# Notebook: redesigning a minibinder against a SWIM zinc finger domain protein

Target: SWIM zinc finger domain protein from *Solobacterium moorei*, possibly one domain of it.

Target sequence: MGLLELASTRSIYRGLSYYRSGAVLSASFDNKHTITAKVKGSNCEKYDVRIDLDNPRKCKCTCPHAQSRNYCKHMVAVYFYIHPFLADFKYRIIMDVLREDTKRKQDEYESIKRQVMAMSIDELRNYVINSMIEENYHNQGYDDYEDETDMELYDLFWEDKE

Starting binder sequence: MKKFKKLLKKNGELKGPFEKFMLFQMEDVYEKFPLIDDDPELMFEMYKKNKKIMKKLFKLYKKQ

Here is the predicted structure of the unmutated complex.
């Protein structure tokens, strides 16, 4: 079981983002399966990272996140640094998914906008009244559960530091 | 991979240890991500795009 199978989805996407932004400052092979590297952190900090391709449990990083048995984004960034083809393929998949999602949302927005811009003032007022009536039914005990899935990938990949 | 390897050979890219190193690394990715199984043109584009970075990595690998 390798580093990418053990790392969280968050660490994988953040690590890929770090690699692509140039956060891996230097790397060297100690042997064919052990790599030592320096990775730039969020606050101009630099972390010392060691990854082991054969034994992920030997991976180490001086960042606070690595102290909790977590495989941090810095370890993942080093992994992608030494696997540029994998990084490029993963990035292309992520960008394709994000592009498709963005297009779907834009199409939905434009469809709704067209409908609203075609309404008369009376149609708009009736729509608002019906919406407010429906909202009252929801406040009277209907379960209102927020969908938490669509923006997670974008937030994880493009999230600003901190 | 067969069509991609044929394309590499046609373009003179299977000459030495560096090109074999690149092919080995791409085969590993293909096994882990069979997303575009028979798109040799995309694979060749990615091969060319990453060649410079892979030369740097190959030198680091050889030092060990």
């Amino acid at each position: 079981m390798g580093l990418l199978e053990l790392a969280s989805t968050r660490s994988i996407y953040r690590g890929l983002s770090y690699y692509r932004s140039g956060a891996v400052l230097s790397a060297s092979f100690d042997n064919k399966h052990t790599i030592t590297a320096k990775v730039k952190g969020s606050n101009c900090e630099k972390y010392d990272v060691r990854i082991d391709l054969d034994n992920p449990r030997k991976c180490k990083c001086t960042c606070p996140h690595a102290q909790s048995r977590n495989y941090c984004k810095h370890m993942v960034a080093v992994y992608f640094y030494i696997h540029p083809f994998l990084a490029d393929f993963k990035y292309r998949i992520i960008m394709d998914v994000l592009r498709e999602d963005t297009k779907r949302k834009q199409d939905e927005y434009e469809s709704i906008k067209r409908q609203v811009m075609a309404m008369s003032i009376d149609e708009l007022r009736n729509y608002v009244i019906n919406s407010m009536i429906e909202e009252n039914y929801h406040n009277q005990g209907y379960d209102d559960y927020e969908d938490e899935t669509d923006m997670e990938l974008y937030d994880l990949f493009w999230e600003d530091k901190e | 991979m067969k069509k991609f390897k044929k394309l590499l050979k046609k373009n003179g890219e299977l000459k030495g240890p560096f090109e074999k190193f690149m092919l080995f690394q791409m085969e590993d990715v293909y096994e882990k991500f069979p997303l575009i199984d028979d798109d040799p043109e995309l694979m060749f584009e990615m091969y060319k795009k990453n060649k410079k970075i892979m030369k740097k990595l190959f030198k680091l690998y050889k030092k060990q």

The structures here are computed, and so is every change in binding, which a model judged from the predicted interfaces; nothing was measured.

## 1. Val29Leu, Phe33Tyr, Tyr47Trp and Tyr61Trp

The first mutant carried four changes to the starting binder. Val29, on helix 2, packed against the target's Phe85, Leu86 and Phe89. Phe33, in the following loop, touched Leu86 and Lys90. On helix 4, Tyr47 only grazed Phe85, while Tyr61 lay against Phe29.

If I had to sum up the four changes in a word, it'd be better, as a prediction. All four were carried forward as the running best.

Leu29 kept its three contacts, and Tyr33 now met Leu86, Phe89 and Ile93. Trp47 packed properly on Phe85, and Trp61 reached Lys32 as well as Phe29. Larger side chains covering more of the target probably helped, but the changes came together, so none can be credited alone.

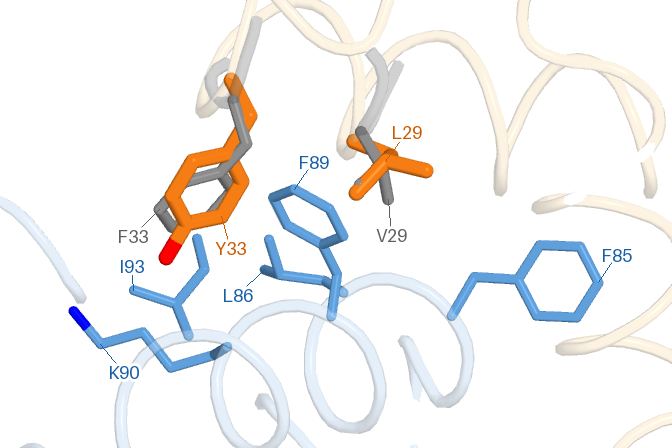
Val29Leu and Phe33Tyr near the target's Phe85, Leu86, Phe89, Lys90 and Ile93, with old side chains gray, new ones orange and target residues blue. In every panel, a dashed line is a polar contact in that particular model; the text follows the consensus of the predictions, so the two can differ.

## 2. Asp28Val

Asp28, on helix 2 of the running best, hydrogen-bonded to the target's Tyr79 and packed against His83. This change put a nonpolar valine there.

Predicted status of Asp28Val: affinity greatly diminished versus the running best. The change was dropped.

The model gave no reliable placement for this mutant, so its new contacts can't be read. Valine's side chain cannot hydrogen-bond, and losing the link to Tyr79 is a likely part of the cost.

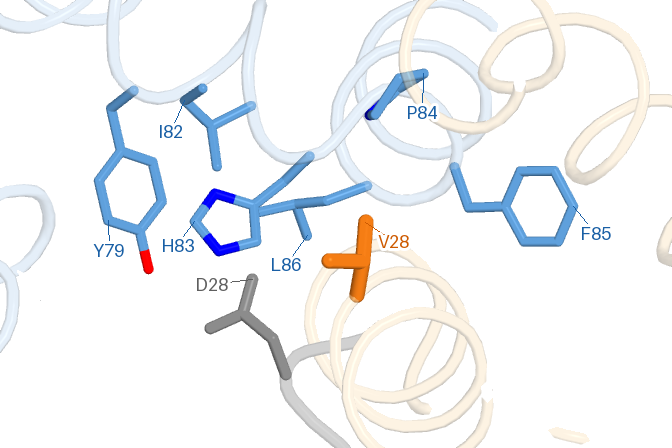
Asp28Val laid onto the earlier design's pose, with target residues including Tyr79, His83 and Phe85.

## 3. Trp61Ile

Trp61, near the end of helix 4, packed on the target's Phe29 and Lys32. The change replaced its broad aromatic ring with a smaller, branched aliphatic side chain.

Bearing the Trp61Ile substitution, the binder was predicted to bind the target much less strongly. Trp61 stayed in the running best.

Again the predicted complex was too uncertain to show what the new residue touched. Isoleucine is smaller and not aromatic, so it probably covers Phe29 and Lys32 less well.

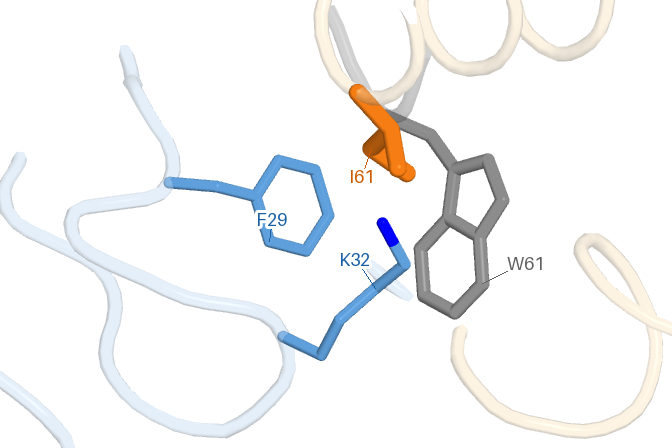
Trp61Ile laid onto the earlier design's pose, beside the target's Phe29 and Lys32.

## 4. Met22His, Phe24Leu, Gln25Asn and Asp28Glu

This mutant altered four helix 2 residues of the running best. Met22 packed on the target's Phe85, and Phe24 on Leu53 and Ile82. The side chain of Gln25 hydrogen-bonded to the backbone of Ile82, and Asp28 to Tyr79, with His83 alongside.

If I had to sum up this set in a word, it'd be worse: the predicted loss was large. None of the four was kept.

No dependable binding pose emerged. Several contacts were put at risk at once, and this mutant cannot show which change did the damage.

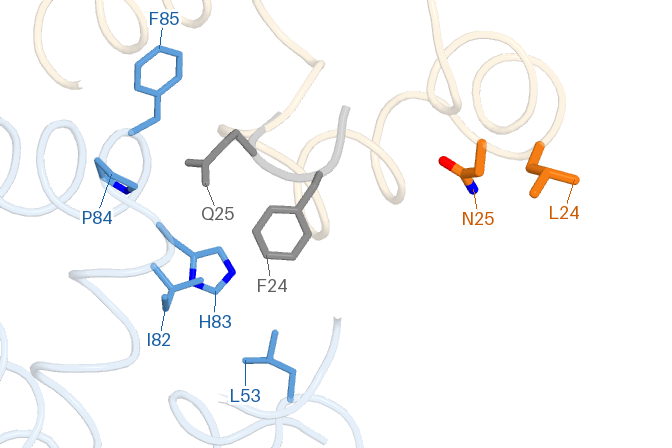
Phe24Leu and Gln25Asn laid onto the earlier design's pose, with the target's Leu53, Ile82, His83, Pro84 and Phe85.

## 5. Phe24Val

Here Phe24 was changed alone. In the running best it packed on the target's Leu53 and Ile82, and valine would keep the site nonpolar but much smaller.

Predicted status of Phe24Val: affinity sharply diminished versus the running best. Phe24 was retained.

The modelled interface was not trustworthy enough to list new contacts. The likely reason is size: valine has too little side chain to fill the space of a phenylalanine ring.

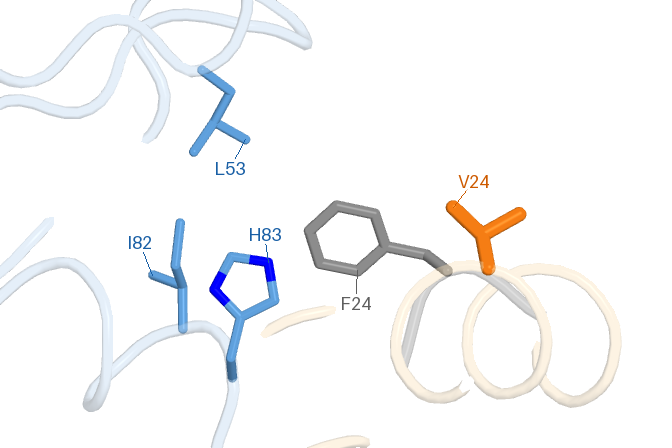
Phe24Val near the target's Leu53, Ile82 and His83.

## 6. Phe24Tyr

The same residue was next changed to tyrosine, which keeps the ring and adds a polar hydroxyl. The comparison was still with Phe24 packing on the target's Leu53 and Ile82.

Bearing the Phe24Tyr substitution, the binder was predicted to bind the target far less strongly. The running best was unchanged.

Tyr24 held no lasting contact with the target. Elsewhere, Tyr33 gained a hydrogen bond to Lys90 and Leu57 gained packing on Phe29, while Leu29 lost Phe85 and Ile53 lost Tyr81. The added hydroxyl probably suits this greasy spot poorly.

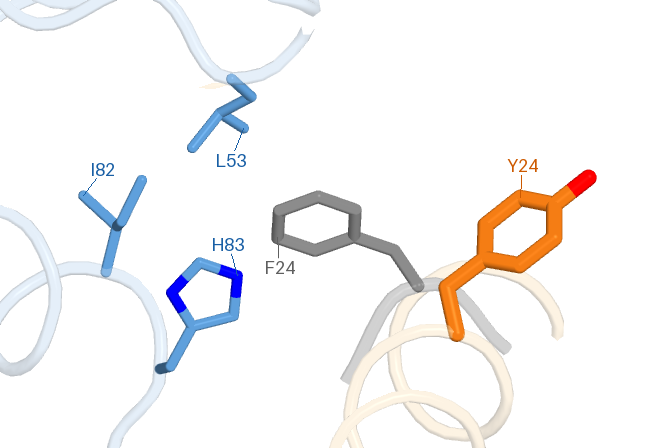
Phe24Tyr near the target's Leu53, Ile82 and His83.

## 7. Met46Gly

Met46, on helix 4 of the running best, packed against the target's Phe85, Asp88 and Phe89. Glycine removed that side chain entirely.

If I had to sum up Met46Gly in a word, it'd be worse, and by a wide predicted margin. Met46 stayed.

The model could not place this mutant with confidence. Glycine has no side chain with which to cover Phe85 and Phe89, and its flexibility may also loosen the helix.

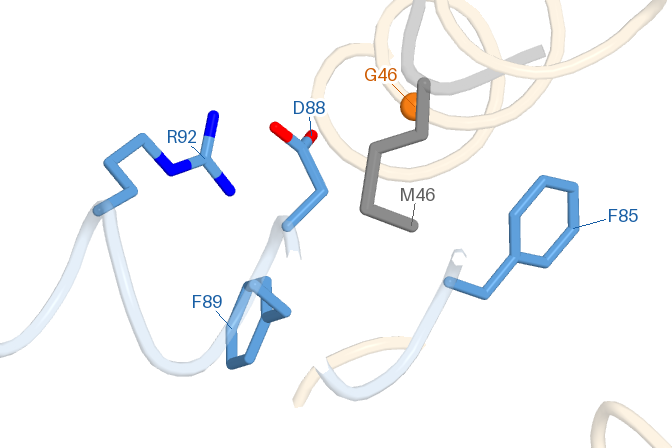
Met46Gly near the target's Phe85, Asp88, Phe89 and Arg92.

## 8. Lys32Tyr, Tyr33Trp, Ile36His and Glu45Tyr

Four residues of the running best changed together. Lys32, at the end of helix 2, packed on the target's Leu4 and Leu86 and formed a salt bridge with Glu5. Tyr33 touched Leu86, Phe89 and Ile93; Ile36, on helix 3, touched Phe89; and Glu45, on helix 4, paired with Arg92.

Predicted status of the four changes: affinity heavily diminished versus the running best. All were set aside.

With no settled pose, the new contacts remain unknown. Two charged residues that had formed salt bridges were replaced by uncharged tyrosines, a plausible part of the loss, though the individual effects can't be separated.

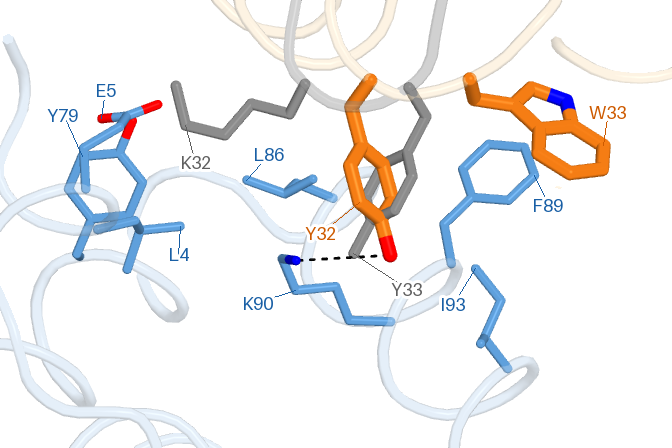
Lys32Tyr and Tyr33Trp with target residues including Glu5, Leu86, Phe89 and Ile93.

## 9. Met46Phe

Met46 was changed again, this time to a bulky aromatic residue. The running best still had methionine packed on the target's Phe85, Asp88 and Phe89.

Bearing the Met46Phe substitution, the binder was predicted to bind the target less strongly. Methionine was kept.

Phe46 touched the same three residues, so the contacts alone don't explain the drop. One possibility is that a stiff ring fits less well here than methionine's flexible chain.

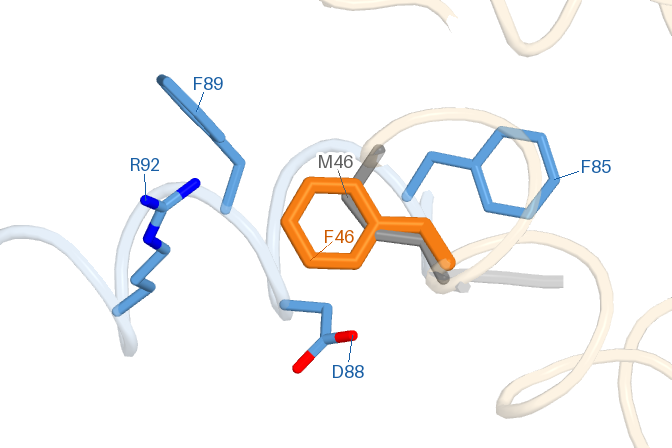
Met46Phe near the target's Phe85, Asp88, Phe89 and Arg92.

## 10. Lys49Glu

Lys49, on helix 4 of the running best, sat close to the target's Arg92, positive beside positive. This change reversed its charge.

If I had to sum up Lys49Glu in a word, it'd be better, by prediction. Glu49 joined the running best.

Glu49 made only light contact with Asp88 and Arg92. Leu57 gained packing on Phe29, while Leu29 lost its contact with Phe85. Replacing repulsion from Arg92 with attraction is the likely benefit, even though Asp88 is also nearby.

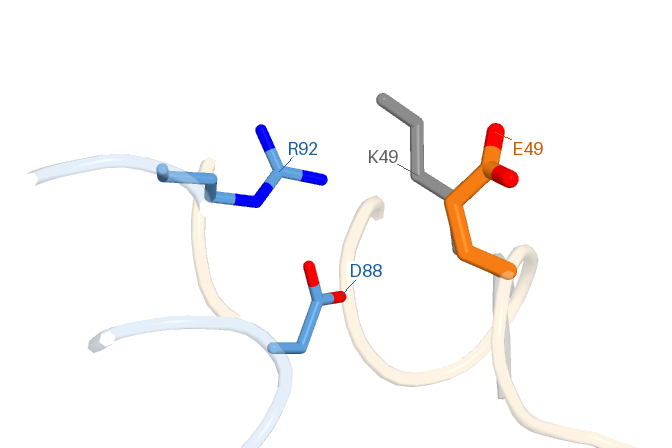
Lys49Glu near the target's Asp88 and Arg92.

## 11. Asp28Tyr, Met46Tyr, Asn50Val and Gln64Tyr

This mutant changed four residues of the new running best. Asp28 hydrogen-bonded to the target's Tyr79 and packed on it and His83. Met46 covered Phe85, Asp88 and Phe89. Asn50, on helix 4, packed on Pro84 and Asp88 and hydrogen-bonded to Asp88. Gln64, in the end loop, lay against Phe29 and Asn31.

Predicted status of this combination: affinity greatly diminished versus the running best. Nothing was carried forward.

The model found no convincing arrangement. Valine's side chain cannot replace Asn50's hydrogen bond to Asp88, which may have contributed, but blame can't be divided among the four.

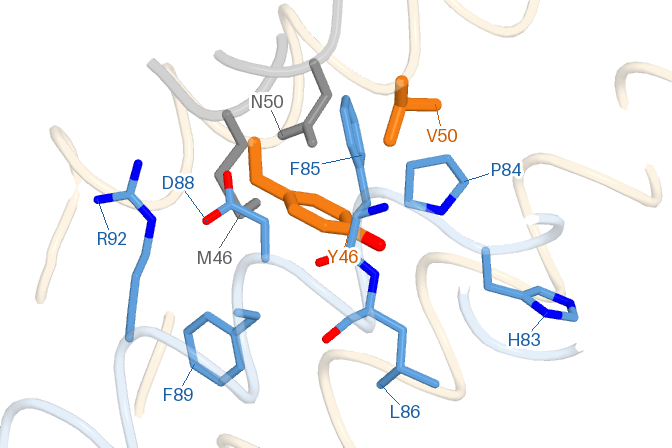
Met46Tyr and Asn50Val laid onto the earlier design's pose, with target residues including Pro84, Phe85, Asp88 and Phe89.

## 12. Ile53Phe

Ile53, on helix 4, packed on the target's Tyr81 and Pro84. Phenylalanine kept the site nonpolar but added bulk.

Bearing the Ile53Phe substitution, the binder was predicted to bind the target much less strongly. Ile53 remained in the running best.

Phe53 still touched Tyr81 and Pro84, but the whole binding pose shifted. Asp28 lost its packing on Tyr79 and His83, and Lys32 lost a hydrogen bond to Tyr79. The larger ring may have forced this movement.

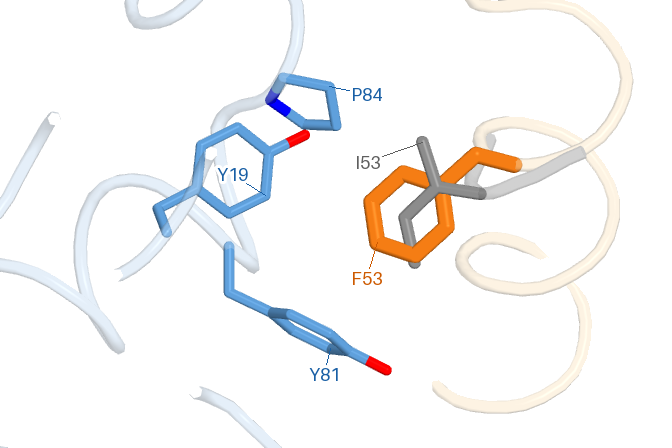
Ile53Phe near the target's Tyr19, Tyr81 and Pro84.

## 13. Met46Phe, with Glu49 present

Met46Phe was tried again, now beside Glu49 rather than Lys49. Met46 still packed on the target's Phe85, Asp88 and Phe89.

If I had to sum up this second Met46Phe in a word, it'd be worse, with a large predicted loss. Met46 was retained.

Phe46 kept those contacts and added Arg92, yet Leu42 lost Arg92 and Leu57 lost Phe29. The ring may have displaced its neighbors' packing.

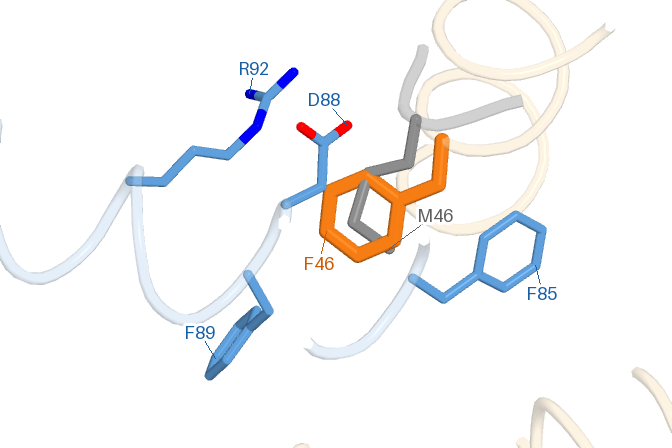
Met46Phe in the Glu49 background, near the target's Phe85, Asp88, Phe89 and Arg92.

## 14. Gln25Glu

The side chain of Gln25, on helix 2, hydrogen-bonded to the backbone of the target's Ile82. Glutamate is nearly the same size but negatively charged.

Predicted status of Gln25Glu: affinity severely diminished versus the running best. Gln25 stayed.

No firm pose was available to show where Glu25 went. Because size barely changed, the added charge is the likelier problem.

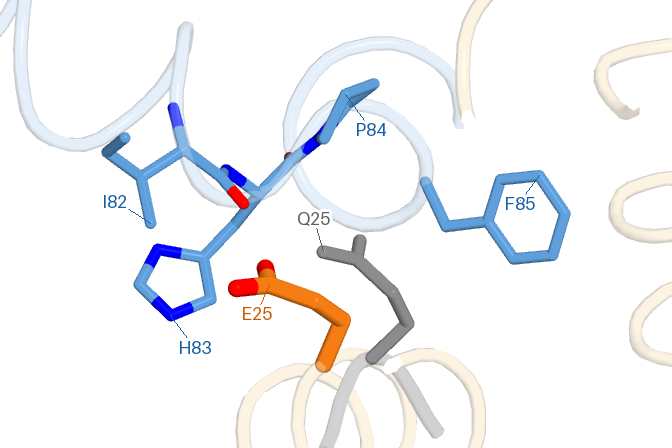
Gln25Glu laid onto the earlier design's pose, with the target's Ile82, His83, Pro84 and Phe85.

## 15. Leu60Val

Leu60, on helix 4, packed on the target's Phe29. Valine is slightly smaller and also nonpolar.

Bearing the Leu60Val substitution, the binder was predicted to bind the target with essentially unchanged strength. The running best kept Leu60.

Val60 still packed on Phe29, which probably explains the small effect. Asn50 lost Pro84 and Leu57 lost Phe29, but with no clear predicted penalty.

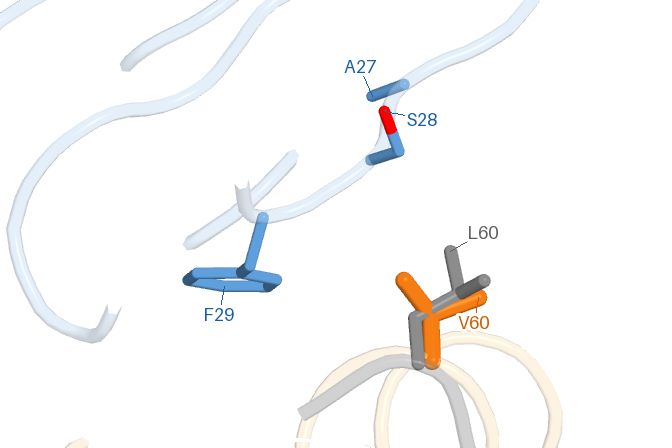
Leu60Val near the target's Ala27, Ser28 and Phe29.

## 16. Ile53Pro

Ile53 was changed once more, from a residue packed on the target's Tyr81 and Pro84 to proline, which is compact and usually awkward within a helix.

If I had to sum up Ile53Pro in a word, it'd be better, as a prediction. Pro53 entered the running best.

Pro53 kept Pro84 but lost Tyr81. Gln25 and Leu29 gained packing on Phe85, and Tyr33 gained a hydrogen bond to Lys90. In exchange, Phe24 lost Leu53 and His83, and Gln25 lost its hydrogen bond to Ile82. The contacts point both ways and don't fully explain the gain.

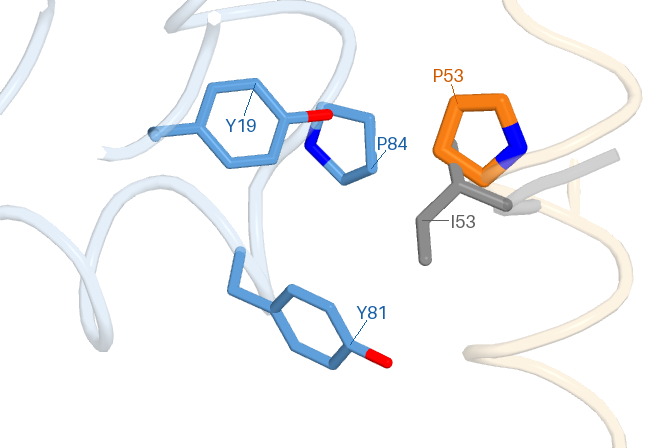
Ile53Pro near the target's Tyr19, Tyr81 and Pro84.

## 17. Ile36Leu

Ile36, on helix 3, packed on the target's Phe89. Leucine has the same number of carbons, branched differently.

Predicted status of Ile36Leu: affinity retained from the running best. Ile36 was kept.

Leu36 also packed on Phe89. Similar size and greasiness probably made the two interchangeable.

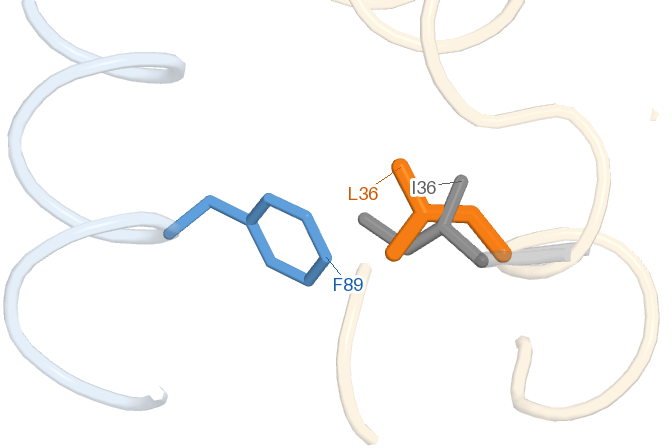
Ile36Leu beside the target's Phe89.

## The final design

The overall best was the mutant from entry 16, combining Val29Leu, Phe33Tyr, Tyr47Trp, Tyr61Trp, Lys49Glu and Ile53Pro. It was predicted to bind far more strongly than the starting design.

Final binder sequence: MKKFKKLLKKNGELKGPFEKFMLFQMEDLYEKYPLIDDDPELMFEMWKENKKPMKKLFKLWKKQ

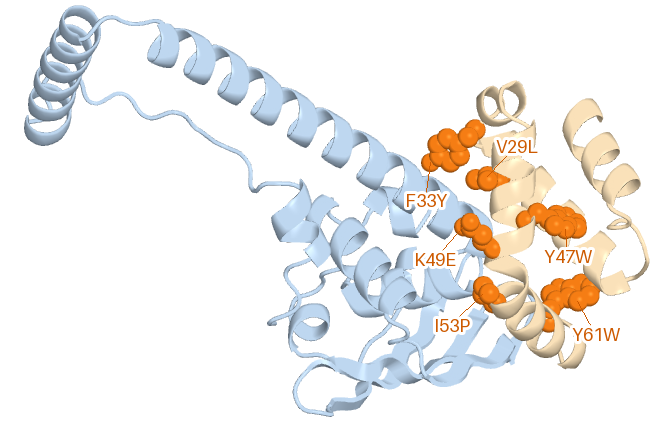
The whole final complex, with the target pale blue, the binder pale orange and the side chains that differ from the start shown as orange spheres.

## What this target wants from a binder

The predictions favor a greasy surface over the target's Phe85, Leu86 and Phe89, built from Met22, Met26, Leu29, Ile36 and Met46. Position 46 favors methionine: glycine and phenylalanine both lost, and tyrosine failed within a group. Position 36 accepts isoleucine or leucine.

Around the target's Phe29, Leu57, Leu60 and Trp61 carry the contact. Tryptophan is much preferred to isoleucine at 61, while leucine and valine perform alike at 60.

Charge matters near Arg92, where Glu45 and Glu49 form salt bridges in the final model. Asn50 hydrogen-bonds to Asp88 and is worth keeping, though it was tested only in a group.

On helix 2, the predictions favor Phe24, Gln25 and Asp28. Their single changes were tested before Pro53 arrived, and that proline altered the contacts of Phe24 and Gln25, so their exact roles are less certain now. At position 53, compact proline is favored and bulky phenylalanine is best avoided.